Scientist: The target is myotrophin from Dinophyceae, possibly just one domain of it: MDKVAKQLDKGTDINVQDCMGETPLFWAVTGEAVDYLVREGAEIEHRNSLCGCSAFYKFASQGQHKTLKALARHLKKAGVLDKYVDEASSITQRSPLHAAAHNGFVHTVKELLSMGADKDMQDYLGKTALDLARNRGFEEVLRC

The starting minibinder is: SPMTQAELQKDFLKRMDELDYAMAAELKGKSPEEQEKIKAKYKEKFREVAKDLKAKGMKPARMLHVGRAYFDYPNMAEKDAQDYMNILRDVN

Colleague: All the structures and binding effects here are computed, and none is measured.

Scientist: The first step swaps the binder's Asp17 to Asn, Tyr70 to Trp and Tyr73 to Asn. Asp17 salt-bridges the target's Arg94 and hydrogen-bonds to its Tyr124, while the binder's tyrosines only graze Arg94, Ser61 and Asn103. Does this damage the interface?

Colleague: Yes, predicted binding suffers badly, and no reliable pose emerges. Losing the charge that pairs with Arg94 is a plausible cause, but none of these swaps is isolated.

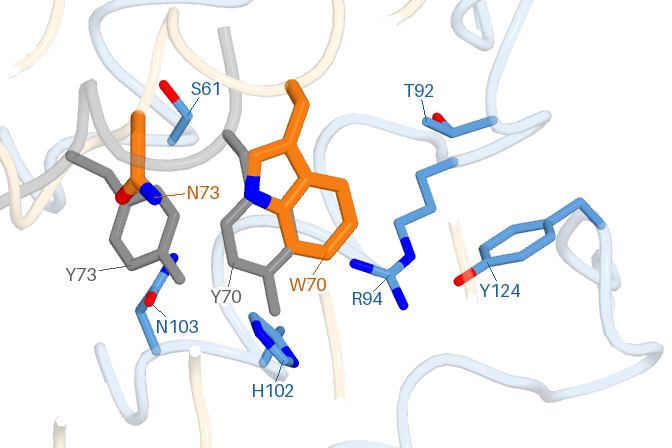
Binder swaps Tyr73 to Asn and Tyr70 to Trp near target Ser61, Arg94 and Asn103, with old side chains gray, new ones orange and target residues blue. Here and below, any dashes link polar atoms that lie close in one sampled model; the text counts only contacts that most of the models share.

Scientist: The binder's Arg68 brushes the target's Leu50. Does Arg68 to Glu improve binding, or is it a liability?

Colleague: It's a predicted liability. Glu still brushes Leu50, but the pose shifts, costing hydrogen bonds to the target's Tyr124 and His102. A negative charge may be unwelcome near the target's acidic Glu22.

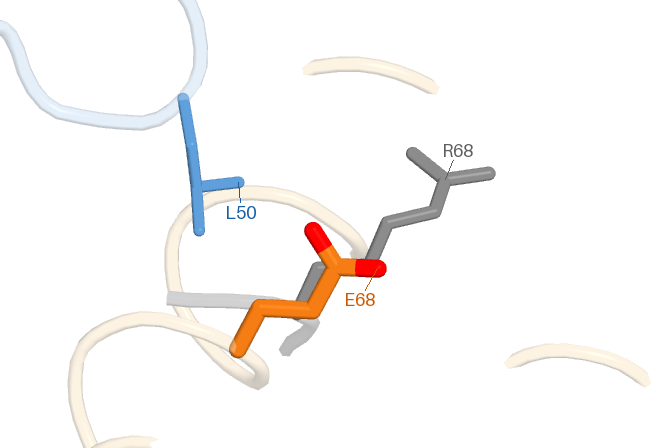
Binder Arg68 to Glu, with target Leu50.

Scientist: Next come Lys14 to Tyr and Pro74 to Asn. Lys14, in the binder's first helix, rests on the target's Leu125 and bonds to Tyr124 through its own backbone. Pro74, in the third helix, skims the target's Asn103. Is this variant worse than the baseline?

Colleague: No, it is predicted to be far better, and becomes the baseline. Tyr14 keeps the same contacts, while Asn74 hydrogen-bonds to the target's His102. Proline's side chain cannot make that bond, which may explain the gain, though the swaps come together.

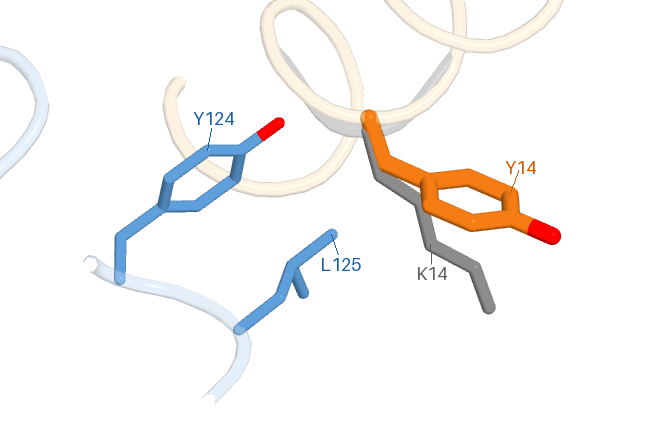
Binder Lys14 to Tyr, with target Tyr124 and Leu125.

Scientist: What happens if we go with Tyr14 to Arg, at that same binder position against the target's Tyr124 and Leu125?

Colleague: Predicted binding is roughly unchanged, so Tyr stays. Arg keeps both contacts. A backbone bond needs no particular side chain, and Lys, Tyr and Arg all seem to offer enough hydrocarbon to cover Leu125.

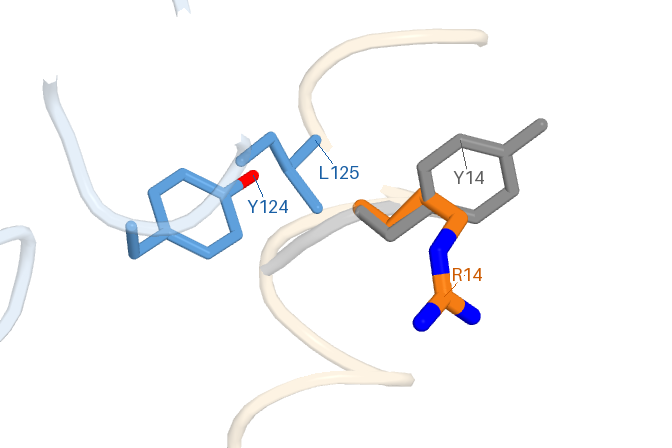
Binder Tyr14 to Arg, with target Tyr124 and Leu125.

Scientist: How would binding shift if the binder took on Leu13 to Glu, Tyr21 to Phe and Asn75 to Ala? On the target, Leu13 lies against Ile91 and Tyr124, Tyr21 against Asn135 and Arg136, and Asn75 against Asn103 and Phe105.

Colleague: It would likely weaken greatly. Glu13 lets go of Tyr124, as do the hydrogen bonds from binder residues 14 and 17. Phe21 trades Arg136 for Lys127 and Leu132, and Ala75 loses Phe105. A charge beside greasy Ile91 may be disruptive, but the blame could be shared.

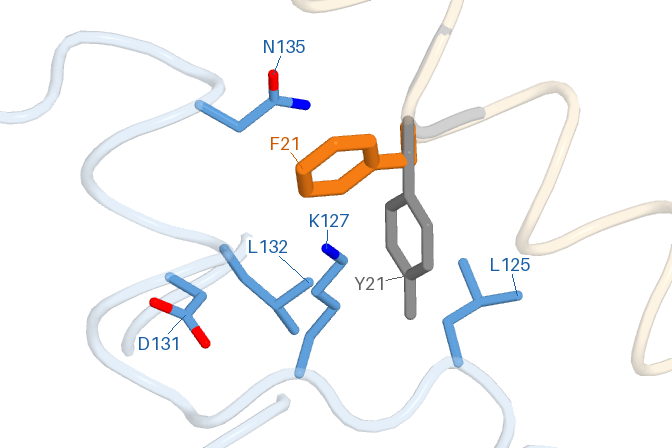
Binder Tyr21 to Phe near target Lys127, Leu132 and Asn135, with the old binder laid onto the new pose.

Scientist: Do Lys10 to Trp, Asp20 to Asn and Asn74 to Ser make this a better binder? Lys10 leans on the target's Tyr124. Asp20 salt-bridges its Arg136, and both Asp20 and Asn74 hydrogen-bond to its His102.

Colleague: No, a far worse one in the prediction. Trp10 still leans on Tyr124, but Asn20 has no stable contact and Ser74 hardly reaches Gln62 and Asn103. Giving up the salt bridge and the His102 bonds together probably costs a lot.

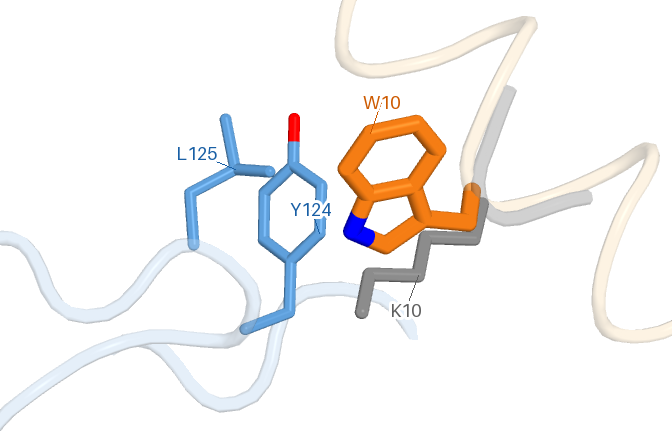
Binder Lys10 to Trp, with target Tyr124 and Leu125.

Scientist: Would Asp20 to Glu with Ala69 to Ser damage the interface? The binder's Asp20 holds the target's His102 and Arg136, and its Ala69 nestles against target Leu50 and Ile91.

Colleague: Yes, binding likely suffers severely. Glu20 keeps the salt bridge but loses His102. Ser69 keeps its neighbours, yet puts a hydroxyl among nonpolar side chains. Either the longer acid or that polarity could be responsible.

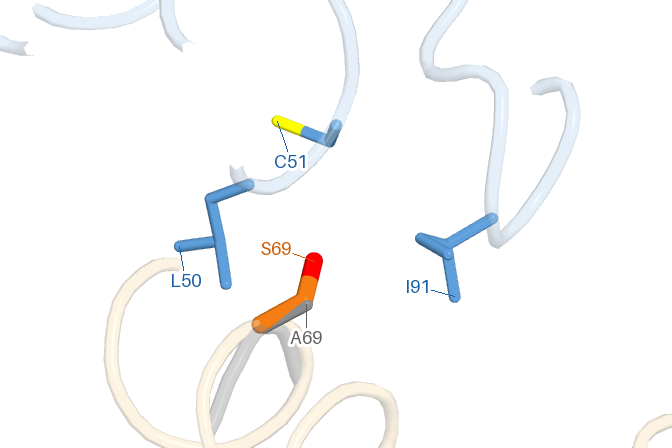
Binder Ala69 to Ser, with target Leu50, Cys51 and Ile91.

Scientist: Does Ala69 to Pro alone, against the target's Leu50 and Ile91, improve binding, or is it a liability?

Colleague: It's a large predicted liability. Pro69 keeps both neighbours and adds the target's Cys51, but the binder's His65 stops pressing on Leu50. Proline lacks the backbone hydrogen a helix relies on, so it probably distorts the third helix.

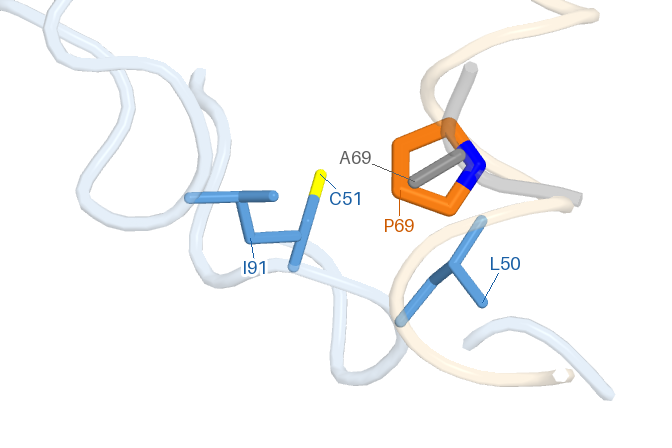
Binder Ala69 to Pro, with target Leu50, Cys51 and Ile91.

Scientist: The binder's Lys10 rests on the target's Tyr124, and in this baseline its Arg68 lies along target Met20 and Leu50. Is the variant with Lys10 to Gln and Arg68 to Glu worse?

Colleague: Yes, it is predicted to be worse. Gln10 adds a hydrogen bond to the Tyr124 backbone and reaches Leu125. Glu68 keeps its neighbours, but the binder's Asp72 now sits near the target's like-charged Glu22. Glu68 is the likelier culprit, given its earlier result alone.

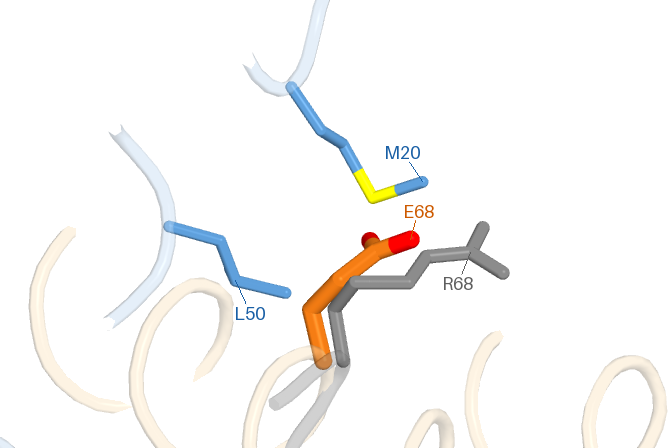
Binder Arg68 to Glu, with target Met20 and Leu50.

Scientist: What happens if we go with Tyr73 to Phe? This binder tyrosine now hydrogen-bonds to the target's Asn48, touches Cys51, Tyr57, Lys58 and Ser61, and bonds through its backbone to Asn103.

Colleague: Predicted binding improves, and this becomes the baseline. The backbone bond stays, but the ring moves against the target's Arg94, Ala99 and His102. The binder's Asp72 gains a salt bridge with target Lys58, despite nearing Glu22. Without a hydroxyl to satisfy, the ring probably settles more easily into its new site.

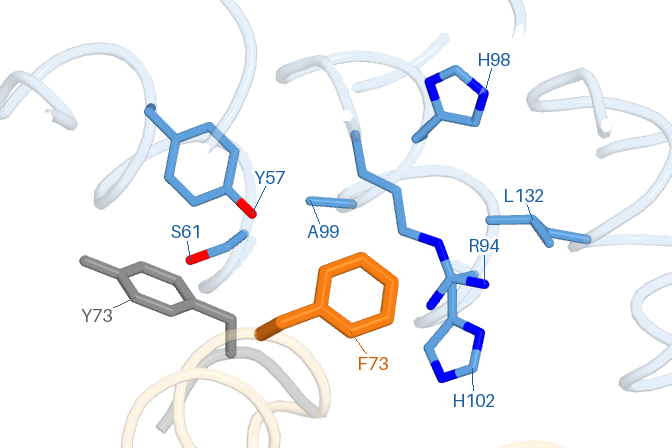
Binder Tyr73 to Phe, with target Tyr57, Ser61, Arg94, Ala99 and His102.

Scientist: How would binding shift with Leu13 to Asn, Tyr14 to Glu and Tyr21 to Trp? The binder's Leu13 and Tyr14 cover the target's Ile91, Tyr124 and Leu125, while Tyr21 meets its Asn135 and Arg136.

Colleague: It would likely weaken sharply, with no dependable pose. Asn and Glu may cover that greasy patch poorly, and Trp may be too bulky, but their effects can't be separated.

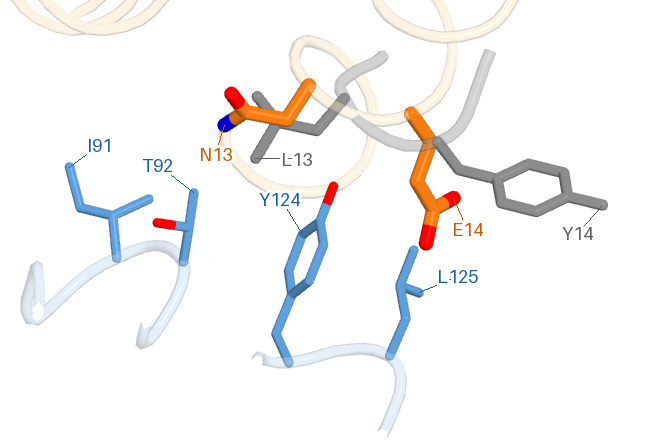
Binder Leu13 to Asn and Tyr14 to Glu, with target Ile91, Tyr124 and Leu125.

Scientist: The binder's Asp20 still touches and salt-bridges the target's Arg136. Does Asp20 to Asn alone make a better binder?

Colleague: No, a worse one by prediction. Asn20 only grazes His102 and Arg136. It is about the size of Asp but neutral, which suggests that Arg136 needs a negative partner.

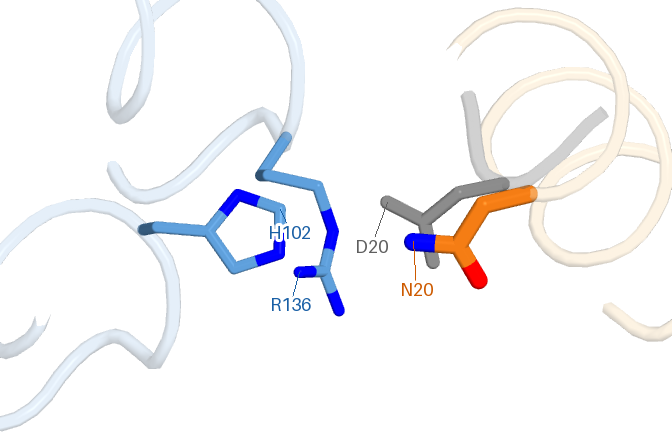
Binder Asp20 to Asn, with target His102 and Arg136.

Scientist: Would Asp20 to Asn damage the interface together with Tyr21 to Asp and Gly67 to Ala? The binder's Asp20 pairs with the target's Arg136, Tyr21 lies against Asn135 and Arg136, and Gly67 makes no lasting contact.

Colleague: No, the combination likely benefits binding, and all of it enters the baseline. Asn20 again only grazes the target, but Asp21 takes over the salt bridge to Arg136, so the charge can apparently come from either position. Ala67 stays clear of the target and may steady its helix. How Asp21 and Ala67 divide the credit is unknown.

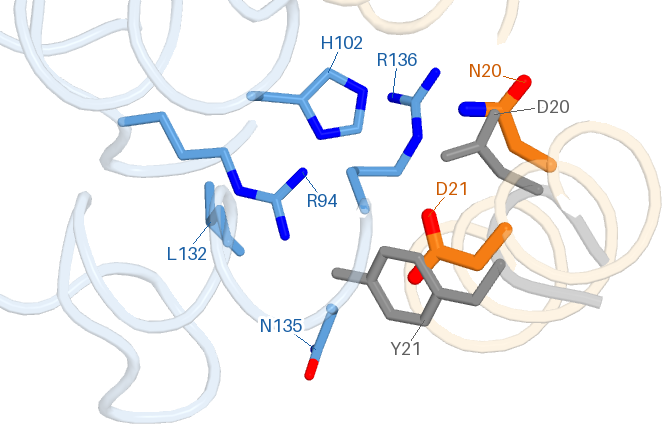
Binder Tyr21 to Asp and Asp20 to Asn, with target His102, Asn135 and Arg136.

Scientist: Do Leu13 to Lys, Asp72 to Glu and Phe73 to Tyr improve binding, or are they a liability? On the target, Leu13 touches Ile91, Thr92 and Tyr124, Asp72 meets Leu50 and Lys58, and Phe73 sits against Arg94, Ala99 and His102.

Colleague: They're a serious predicted liability, and the binder docks differently. Lys13 and Glu72 have no persistent contacts, and Tyr73 ends up on the target's Arg136. Both helices lose their footholds, so these contacts can't identify the cause.

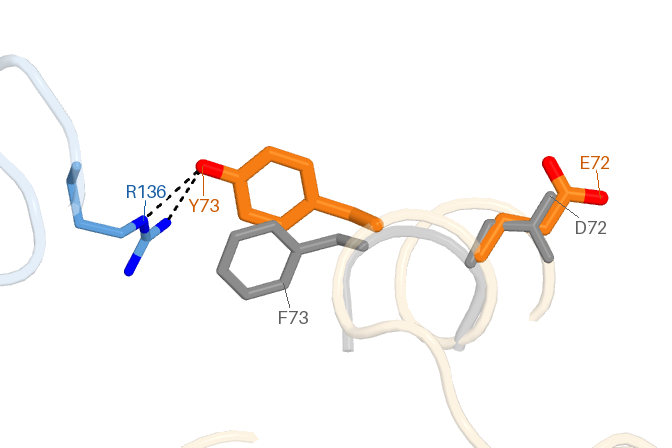
Binder Phe73 to Tyr and Asp72 to Glu, with target Arg136 and the old binder laid onto the new pose.

Scientist: The binder's Arg68 lies along the target's Met20 and Leu50. Is the Arg68 to Trp variant worse than the baseline?

Colleague: No, it is predicted to be equivalent, and Arg stays. Trp68 only brushes Leu50. Since neutral Trp is tolerated and Glu is not, avoiding negative charge seems to matter more here than close packing.

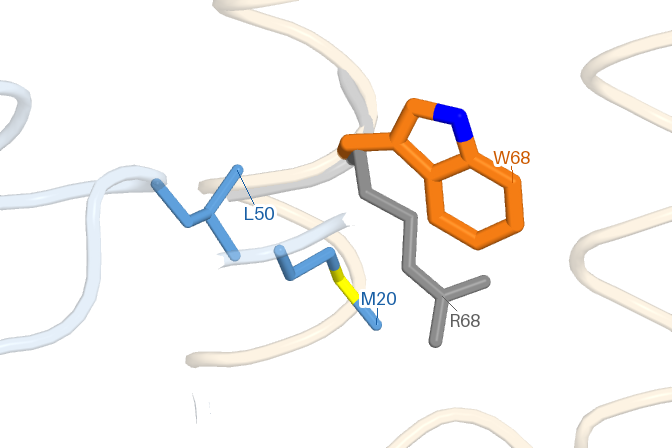
Binder Arg68 to Trp, with target Met20 and Leu50.

Scientist: What happens if we go with Asp21 to Tyr, Asp72 to Glu and Phe73 to Glu? The binder's aspartates pair with the target's Arg136 and Lys58 respectively, and its Phe73 rests on Arg94, Ala99 and His102.

Colleague: Predicted binding gets much weaker. Tyr21 touches His102 and Arg136, and Glu72 keeps Leu50, but both salt bridges vanish. Glu73 leaves the ring's site to hydrogen-bond with the target's Ser89 and Thr92, which presumably can't repay those combined losses.

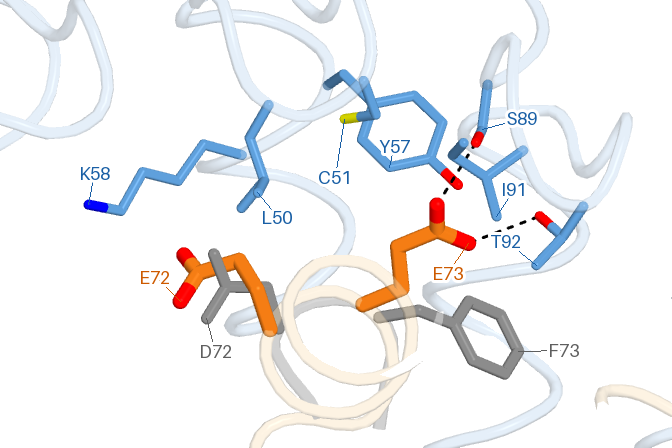
Binder Phe73 to Glu and Asp72 to Glu, with target Leu50, Lys58, Ser89 and Thr92.

Scientist: How would binding shift with Leu13 to Gln? This binder leucine touches the target's Ile91, Thr92 and Tyr124, bonding to the last through its backbone.

Colleague: It would probably not shift, so Leu stays. Gln13 keeps Ile91 and Tyr124 and adds a hydrogen bond to the Ile91 backbone, while contacts elsewhere are both gained and lost. Polarity is apparently acceptable here if the side chain is uncharged and long enough to pack.

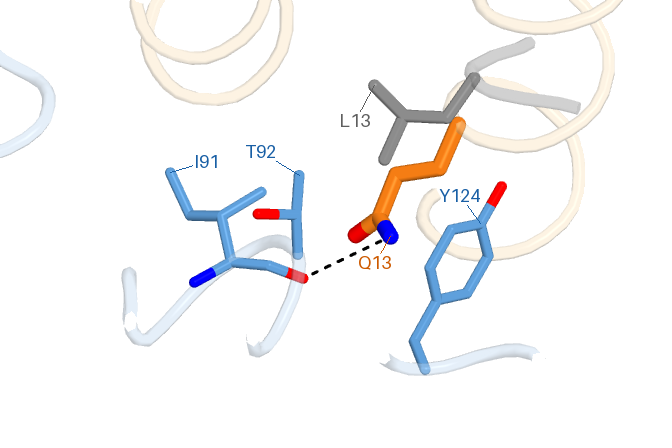
Binder Leu13 to Gln, with target Ile91, Thr92 and Tyr124.

Scientist: Which design is best overall?

Colleague: The one carrying Lys14 to Tyr, Asp20 to Asn, Tyr21 to Asp, Gly67 to Ala, Tyr73 to Phe and Pro74 to Asn. It is predicted to bind far better than the start, with a confidently modelled interface: SPMTQAELQKDFLYRMDELNDAMAAELKGKSPEEQEKIKAKYKEKFREVAKDLKAKGMKPARMLHVARAYFDFNNMAEKDAQDYMNILRDVN

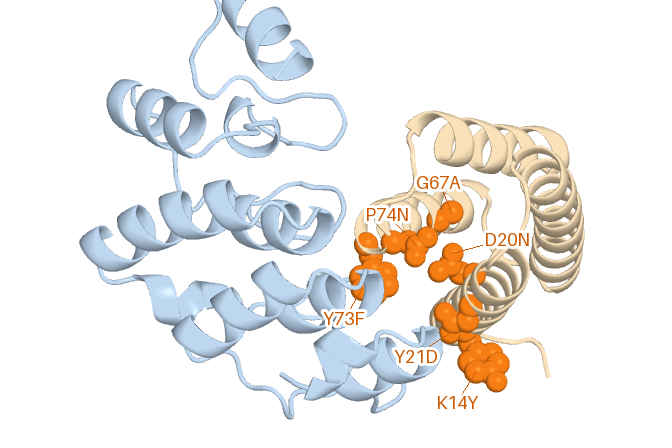
The whole final complex, with the target pale blue, the binder pale orange and side chains that differ from the start as orange spheres.

Scientist: What does this target want from a binder?

Colleague: On the binder's first helix, the predictions favor Leu or Gln at 13 and Tyr or Arg at 14, covering the target's Ile91, Tyr124 and Leu125. They favor an aspartate at 20 or 21 for the target's Arg136. Asp17 pairs with target Arg94 and looks worth keeping, though it is never changed alone.

On the third helix, they favor small, helix-friendly Ala69 against the target's Leu50 and Ile91, and Phe73 against its Arg94, Ala99 and His102. The best design also offers Asp72 to target Lys58 and Asn74 to target His102.

They argue against Glu at binder position 68, Pro at 69, and leaving the target's Arg136 without an acid. Charged residues or Asn at 13, Ser at 69, Glu at 72, and Asn or Glu at 73 also look risky, but only on the evidence of combined swaps.